# Fitting an antibody to a helical patch of grease and charge

How do you cover a nonpolar surface without stranding the charges around it? Our site offers helices bearing leucine, isoleucine and alanine, bordered by aspartates and an arginine. Burying the former is favorable, while burying the latter requires polar partners.

The target is a DUF4911 domain-containing protein from a Nitrospinota bacterium: MSLAHKPASTRAQRILLRCAPSVIADVHAIVEACDNVAVVRTLDPEQSVVEIIATPDTFADALGLAQSLERILGAEILHPRPGAASGN

We start from this antibody Fv: VH: QVQLQESGPGLVKPSETLSLTCTVSGGSISSSFYYFGWIRQPPGKGLEWIGSIYYRRIAHYNPSLKSRVTISVDTSKNQFSLKMNSMTAADTAVYYCARVRLFATLRGGGFLHLVFEYWGQGTLVTVSS VL: QSALTQPPSVSGAPGQRVAISCTGSSANIGDGYSVHWYQQLPRTAPKLLIYGNSNRRSGVPDRFSGSQSGTSASLVITGLQPEDEADYFCQSDFRDTVLQVFGTGTKVTVL

Predicted starting complex, target first:
């Protein structure tokens, strides 16, 4: 068996990204074009926020993609926030 | 097949404003993954990125030119444009428009990159008294 | 210091191998930052050859190949042909920005 047992959970990890309503579809298309990285969905109550869902193995890549979306499309990462050690 | 064609004046006087337009055919300017950009090349010299625009008005500019450059999009005409103020002889160059594709890699940091996939044929702009 | 440095010229006889280096820094090559290559035939627009370090664009002959190691990238042409005589440019992003950087350019001469 692998010694690298998953921590307390194998649950998917979430990134919350705010982006202008006009670019939400483009965010979906970009994330979906990066096969095997993450799944993306728009949260129903707030159409300006999308959720990027990755596995523990792909989370670093998904976060890098989200950071690129900040630079290129003017998105904002809401979660996880830089330097935020609280609120979990 | 996407094609790009530059149009605009070939001669500009010093201190005047250059205005160029790129007409996109064979595809929509509103497509995901695509920025549209301007690149220039002084005669006998290398390539310099001027700036790129995502059709929803998210524009990025070369810091060395940013103070005098504006790139805009007209989706109804499937065109994007370059305006460059305060032209000097040093701005004499061939100006290219290009379709810029977002290229993704599965690596830490810098996951989305800009690749200049299709280029117009270029238009020479001479700045001369 | 955002430049990507290339040799000004390289040459080879038909059938030979030439290599063009593109030297950058950790700010623009490696660790997720890819290099793209363009061919510019005389008096024509540049044309994309290689993207993402090593992916050939459709229609590009397999004698063109690209690679990246450390903070440098390389374009190799094997079986050099007269029609390969052109200028070649590398391009990448500057780390953590949207600034696009082209290399200084290399003229390939076929002897």
């Amino acid at each position: 068996m692998s010694l690298a047992h998953k921590p307390a959970s194998t649950r998917a990890q979430r990134i919350l990204l705010r982006c202008a309503p006009s670019v939400i579809a483009d965010v979906h298309a970009i994330v979906e074009a990066c096969d095997n990285v993450a799944v993306v969905r728009t949260l129903d109550p707030e159409q300006s926020v999308v959720e990027i869902i990755a596995t523990p193995d792909t989370f670093a890549d998904a976060l890098g993609l989200a950071q690129s979306l900040e630079r290129i499309l003017g998105a904002e990462i809401l979660h996880p926030r830089p330097g935020a050690a609280s609120g979990n | 097949q996407v094609q790009l064609q530059e149009s605009g004046p070939g001669l500009v006087k010093p201190s005047e404003t250059l205005s160029l337009t790129c007409t996109v055919s064979g595809g929509s300017i509103s497509s995901s993954f695509y920025y549209f950009g301007w690149i220039r090349q002084p005669p006998g010299k290398g390539l310099e990125w001027i700036g790129s625009i995502y059709y929803r008005r998210i524009a990025h500019y070369n810091p060395s030119l940013k103070s005098r450059v504006t790139i805009s999009v007209d989706t109804s005409k499937n065109q994007f444009s370059l305006k460059m103020n305060s032209m000097t002889a040093a701005d004499t160059a061939v100006y290219y428009c290009a379709r810029v594709r977002l290229f993704a890699t599965l690596r830490g940091g810098g996951f989305l990159h800009l690749v200049f996939e299709y280029w117009g044929q270029g238009t020479l702009v001479t700045v001369s008294s | 210091q955002s430049a990507l440095t290339q040799p000004p010229s390289v040459s080879g006889a038909p059938g030979q191998r030439v290599a063009i280096s593109c030297t950058g820094s950790s700010a623009n090559i490696g660790d997720g930052y890819s290099v793209h290559w363009y061919q510019q035939l005389p008096r024509t627009a540049p044309k994309l050859l290689i993207y993402g370090n090593s992916n050939r664009r459709s229609g590009v002959p397999d004698r063109f190949s690209g690679s990246q190691s450390g903070t440098s990238a390389s374009l190799v042409i094997t079986g050099l042909q007269p029609e390969d005589e052109a200028d070649y440019f590398c391009q990448s992003d500057f780390r953590d920005t949207v600034l696009q950087v082209f290399g200084t350019g290399t003229k390939v001469t076929v002897l």

Every structure here is a prediction, and every verdict on binding is inferred from those predictions, with nothing measured. H: and L: mark the antibody's heavy and light chains, each numbered sequentially, and unprefixed residues belong to the target. Each round modifies the best design so far, which we call the reference.

## Round 1: H:L102T, H:G108A and H:G110K

We begin in CDR-H3, where H:Leu102 rests against Ile72, H:Gly108 grazes Asp61, and H:Gly110 brushes Ser68 and Arg71. The combination is predicted to be harmful. No reliable binding pose emerges, so we cannot separate losing the leucine from filling in the glycines.

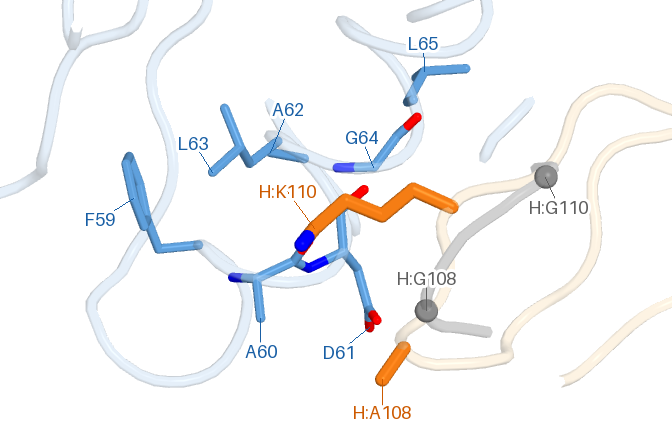
H:G110K and H:G108A near Asp61, Gly64 and Leu65, overlaid on the earlier pose, with old side chains gray, new ones orange and target residues blue. Only one of the repeated predictions is pictured each time, with dashes for its possible hydrogen bonds; some don't hold up in repeat predictions, and the text doesn't count them.

## Round 2: L:Y33F

L:Tyr33, in CDR-L1, only skims Arg71. Removing its hydroxyl gives a far better predicted binder, which becomes the reference.

The phenylalanine makes no steady contact itself. Elsewhere, H:Leu102 gains Ile30, H:Leu106 gains Leu65 and H:Phe111 gains Arg71, while L:Asp96 loses its salt bridge to Arg71. Perhaps the loops settle into closer packing that outweighs the ion pair.

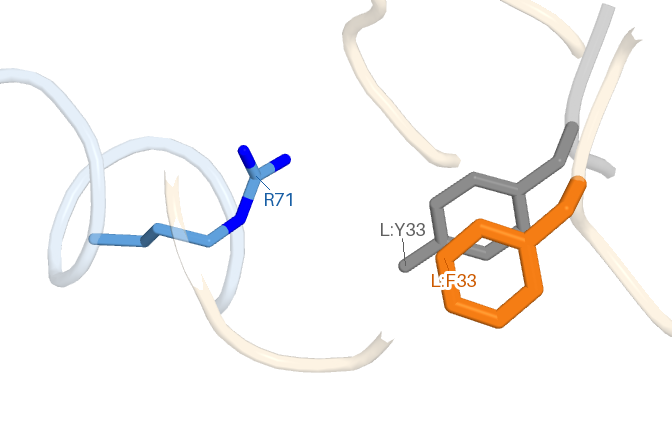
L:Y33F beside Arg71.

## Round 3: H:G110L

In this reference, H:Gly110 hydrogen-bonds to Asp61, backbone to backbone. Leucine here is predicted to be harmful.

It packs against Cys34, Val37, Asp61 and Leu65, and its backbone now bonds to Leu65. But H:Leu106 loses Val37, Asp61 and Leu65, suggesting that the two leucines compete for one patch.

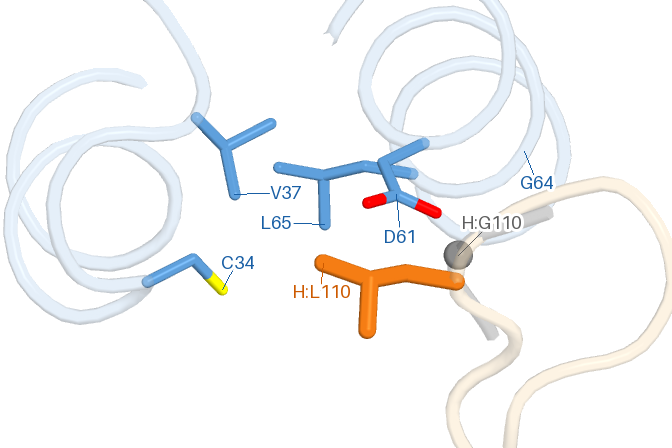
H:G110L among Cys34, Val37, Asp61 and Leu65.

## Round 4: H:F33T, H:G110K and L:D96T

H:Phe33 of CDR-H1 covers Ala29, Ile30 and Ala33, H:Gly110 bonds to Asp61, and L:Asp96 lightly meets Arg71. The variant is a far poorer predicted binder, with no dependable pose. Losing the ring's nonpolar cover is one plausible cause, although lysine at H:110 also accompanied the uncertain pose of round 1.

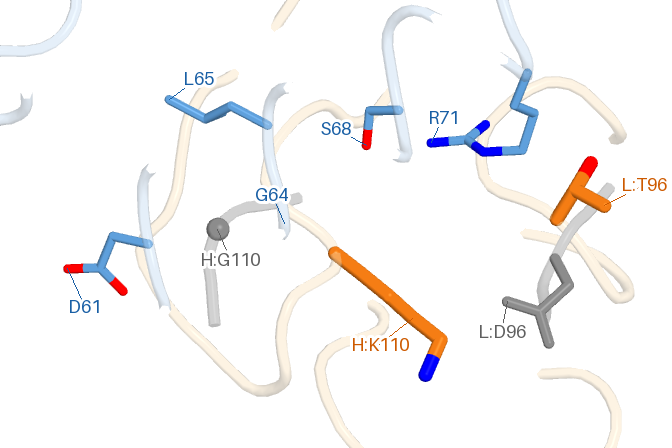
H:G110K and L:D96T overlaid on the earlier pose, near Asp61, Leu65, Ser68 and Arg71.

## Round 5: H:S32E, H:G108R and H:L112T

H:Ser32 hydrogen-bonds to Asp26, and the H:Gly108 backbone to Asp61. H:Leu112 nestles among Ile30, Leu65, Ser68, Leu69 and Ile72. Together, the substitutions are predicted to be very harmful, leaving the pose unresolved. Glutamate could repel Asp26, and threonine could underfill the leucine's pocket, but neither is tested alone.

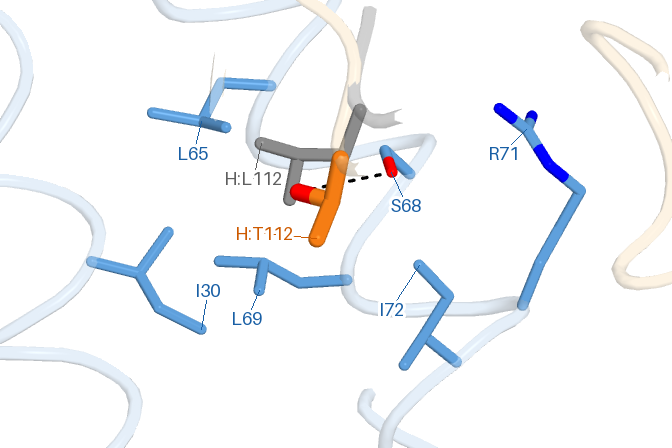
H:L112T with Ile30, Leu65, Leu69 and Ile72.

## Round 6: H:Y54D

H:Tyr54, in CDR-H2, hydrogen-bonds to Asp26 and lies against both it and Leu73. With aspartate, we get a much poorer predicted binder and no trustworthy pose. Probably we pay twice, by removing the ring and by bringing one carboxylate toward another.

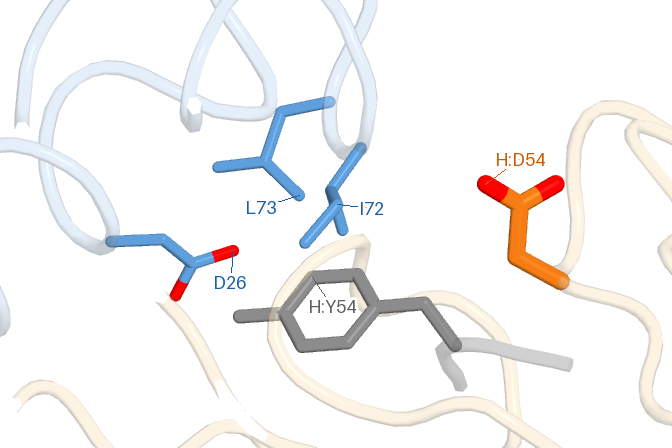
H:Y54D near Asp26, Ile72 and Leu73.

## Round 7: L:V98W

L:Val98, in CDR-L3, leans on Arg71 and Ile72. Tryptophan is predicted to be strongly harmful.

It touches the same residues, but H:Leu112 loses Leu69, while H:Arg57 picks up Ser22 and Val23. The bulky ring may tilt the antibody, loosening its central packing.

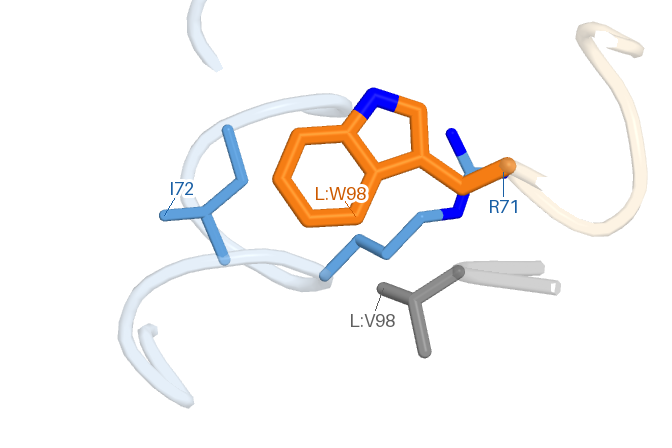
L:V98W beside Arg71 and Ile72.

## Round 8: H:R57G

H:Arg57, in CDR-H2, has no lasting contact with the target. Glycine is predicted to be helpful, and we carry it into the reference.

It makes no contact either, but nearby H:Tyr55 now packs on Asp26. Glycine's backbone freedom may let the loop seat better.

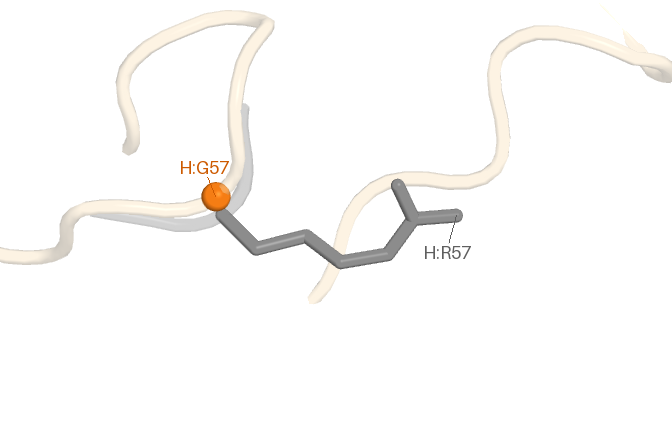
H:R57G, with no target residue close enough to draw.

## Round 9: H:Y54H, H:L106R and H:G110I

H:Tyr54 lies on Asp26 and Leu73, H:Leu106 spans Cys34, Val37, Asp61 and Leu65, and H:Gly110 bonds to Asp61. This trio makes a poorer predicted binder.

Histidine keeps the tyrosine's packing, arginine forms a salt bridge with Asp61, and isoleucine takes over the leucine's patch. However, H:Tyr55 loses its packing on Asp26, and H:Gly109 its bond to Asp61. The new ion pair apparently fails to repay the rearrangement.

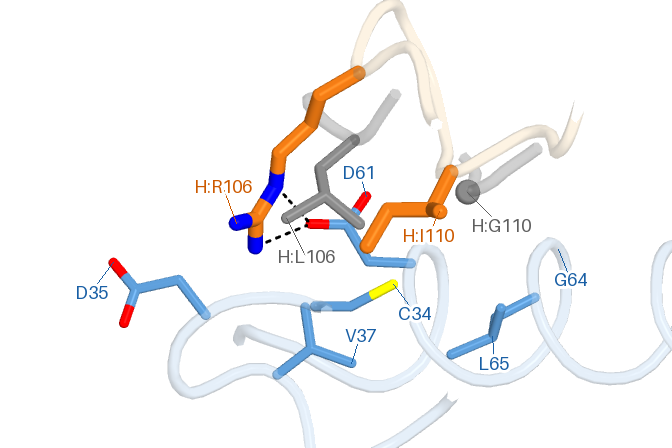
H:G110I and H:L106R near Cys34, Val37, Asp61 and Leu65.

## Round 10: H:L112Y

H:Leu112 fills the pocket lined by Ile30, Leu65 and Leu69, alongside Ser68 and Ile72. Tyrosine yields a far poorer predicted binder.

It retains only Ser68 and Ile72, and the H:His60 hydrogen bond slips from the backbone of Ile72 to that of Arg71. The pocket seems unable to take a long, polar-tipped ring.

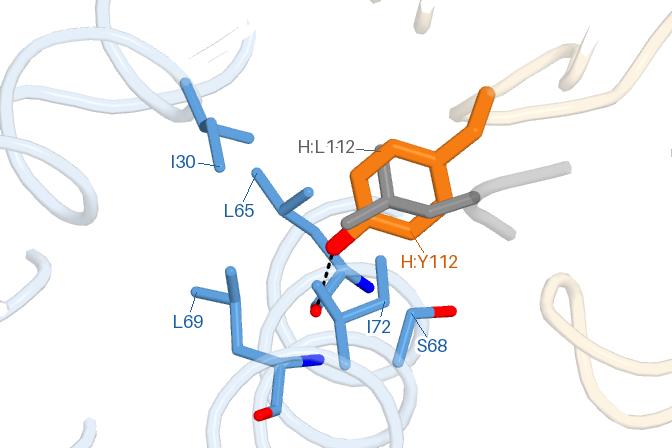
H:L112Y with Ile30, Leu65, Ser68, Leu69 and Ile72.

## Round 11: H:Y55Q, H:G109A and L:V98A

H:Tyr55 packs against Asp26 and hydrogen-bonds to it, the H:Gly109 backbone bonds to Asp61, and L:Val98 contacts Arg71 and Ile72. The set is predicted to be very harmful.

All the replacements merely graze the target, and H:Leu106 also loses Asp61. Weakening the hold on both aspartates may explain the result, though we cannot apportion the damage.

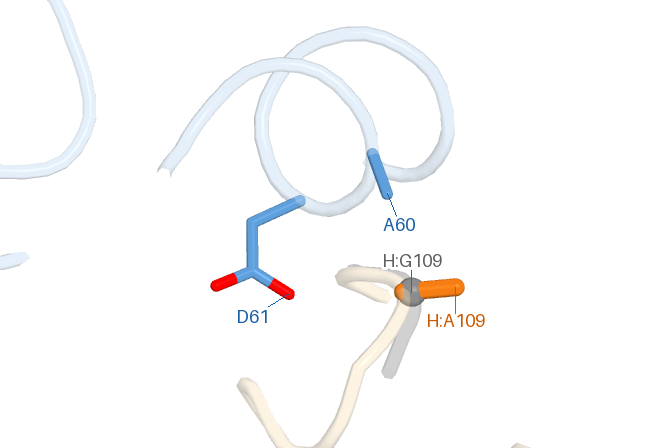
H:G109A beside Ala60 and Asp61.

## Round 12: H:F36W, H:F111I and L:V98A

H:Phe36 has no steady target contact, H:Phe111 skims Gly64, Leu65 and Ser68, and L:Val98 again rests on Arg71 and Ile72. This is a better predicted binder, and all three substitutions enter the reference.

The tryptophan stays off the target, while isoleucine and alanine touch it only lightly. Elsewhere, H:Tyr54 and H:Gly110 gain hydrogen bonds to Asp26 and Asp61, respectively, and H:Leu102 releases Ile72. The benefit looks indirect, and no single substitution can claim it. Still, L:V98A is tolerable here, which shifts suspicion toward its companions in round 11.

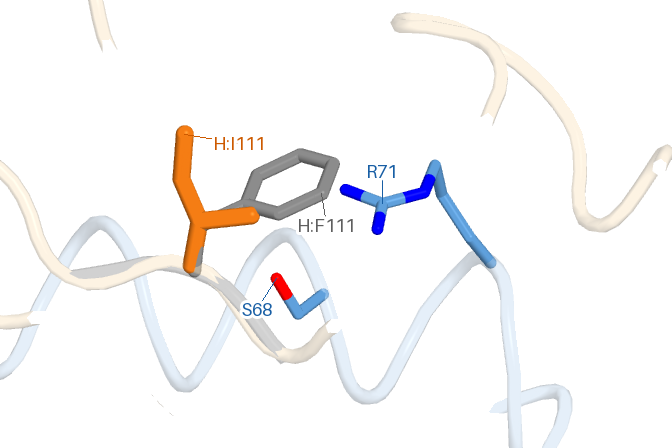
H:F111I near Ser68 and Arg71.

## Round 13: H:R56S, H:L106R and H:I111L

H:Arg56 forms a salt bridge with Asp26 and contacts Ser22 and Val23. H:Leu106 covers the patch around Val37 and Leu65, while H:Ile111 brushes Leu65, Ser68 and Arg71. These substitutions are predicted to be harmful.

Serine loses the salt bridge, and H:Leu111 only grazes Ser68. H:Arg106 pairs with Asp61 and keeps Val37, but H:Gly108 and H:Gly110 each lose a bond to Asp61. As in round 9, the arginine may be displacing useful backbone interactions.

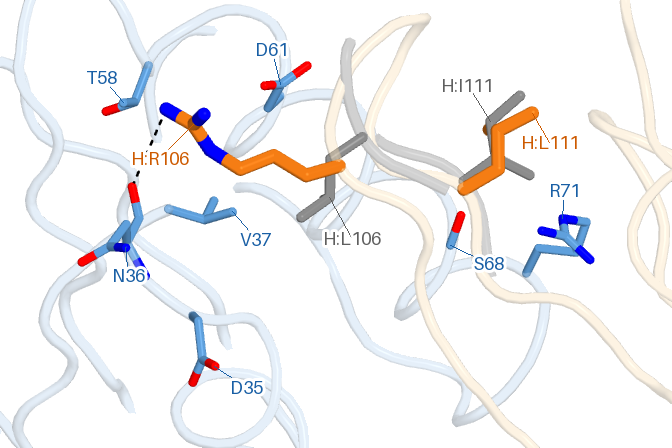
H:L106R and H:I111L near Val37, Asp61, Ser68 and Arg71.

## Round 14: H:L102I, H:G110L and H:E117D

H:Leu102 touches Ile30, H:Gly110 bonds to Asp61 and Leu65, and H:Glu117 has no steady contact. The combination is predicted to be harmless but no real gain, so the reference stands.

H:Ile102 just reaches Ile72, and H:Asp117 stays clear. H:Leu110 takes Cys34, Asp61 and Leu65 as H:Leu106 gives up Val37 and Leu65. We again seem to be trading packing, though the contacts do not explain why it costs less than in round 3.

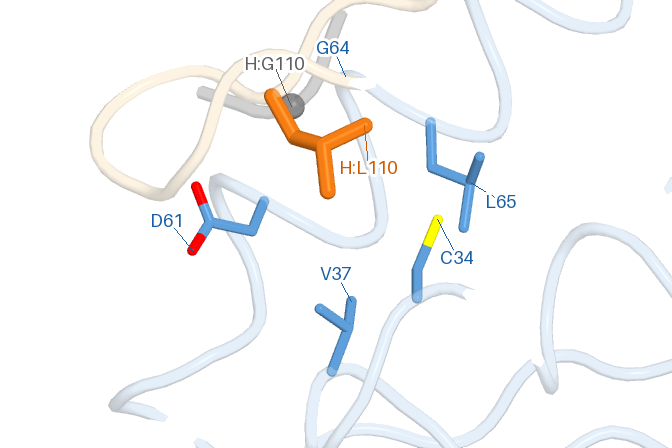
H:G110L with Cys34, Val37, Asp61 and Leu65.

## Round 15: H:F33R

H:Phe33 still lies across Ala29, Ile30 and Ala33. Arginine makes the antibody a far poorer predicted binder.

It finds no steady contact, and neighboring H:Ser32 loses its hydrogen bond to Asp26. This nonpolar stretch presumably offers a charge nothing in return for shedding water.

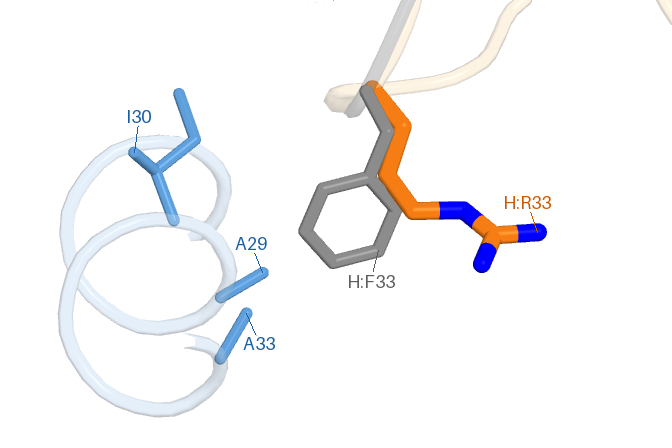
H:F33R near Ala29, Ile30 and Ala33.

## What this target asks of a binder

The best design comes from round 12 and carries L:Y33F, H:R57G, H:F36W, H:F111I and L:V98A. It is a far better predicted binder than the start, with a confidently modelled interface.

Its sequence is: VH: QVQLQESGPGLVKPSETLSLTCTVSGGSISSSFYYWGWIRQPPGKGLEWIGSIYYRGIAHYNPSLKSRVTISVDTSKNQFSLKMNSMTAADTAVYYCARVRLFATLRGGGILHLVFEYWGQGTLVTVSS VL: QSALTQPPSVSGAPGQRVAISCTGSSANIGDGFSVHWYQQLPRTAPKLLIYGNSNRRSGVPDRFSGSQSGTSASLVITGLQPEDEADYFCQSDFRDTALQVFGTGTKVTVL

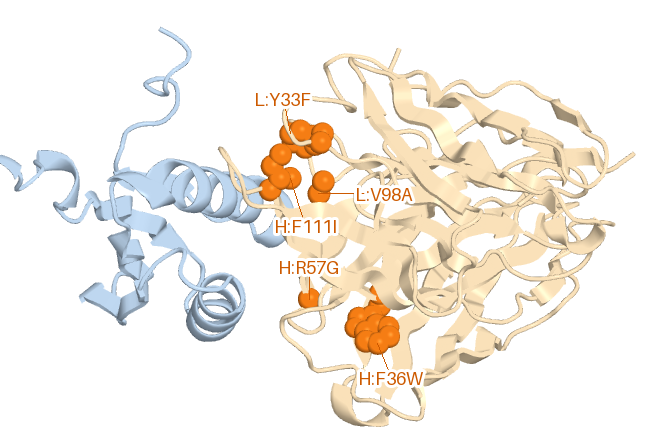
The final complex, with the target pale blue, the binder pale orange and side chains that differ from the start as orange spheres.

The predictions favor well-fitted nonpolar side chains over the helices: phenylalanine at H:33 on Ala29, Ile30 and Ala33, leucine at H:112 in the central pocket, and leucine at H:106 by Val37 and Leu65. H:Tyr35 and H:His60 secure the Ile72 backbone, although neither is varied here.

The two aspartates are handled differently. Asp26 takes side-chain donors from H:Ser32, H:Tyr54, H:Tyr55 and H:Arg56, whereas Asp61 takes backbone bonds from H:Arg107 through H:Gly110, a stretch where no glycine replacement appears in an improved design.

The predictions argue against an acid facing Asp26, a charge at H:33, and large rings at H:112 or L:98. They favor keeping the central anchors and adjusting the margins, as with phenylalanine at L:33 and glycine at H:57.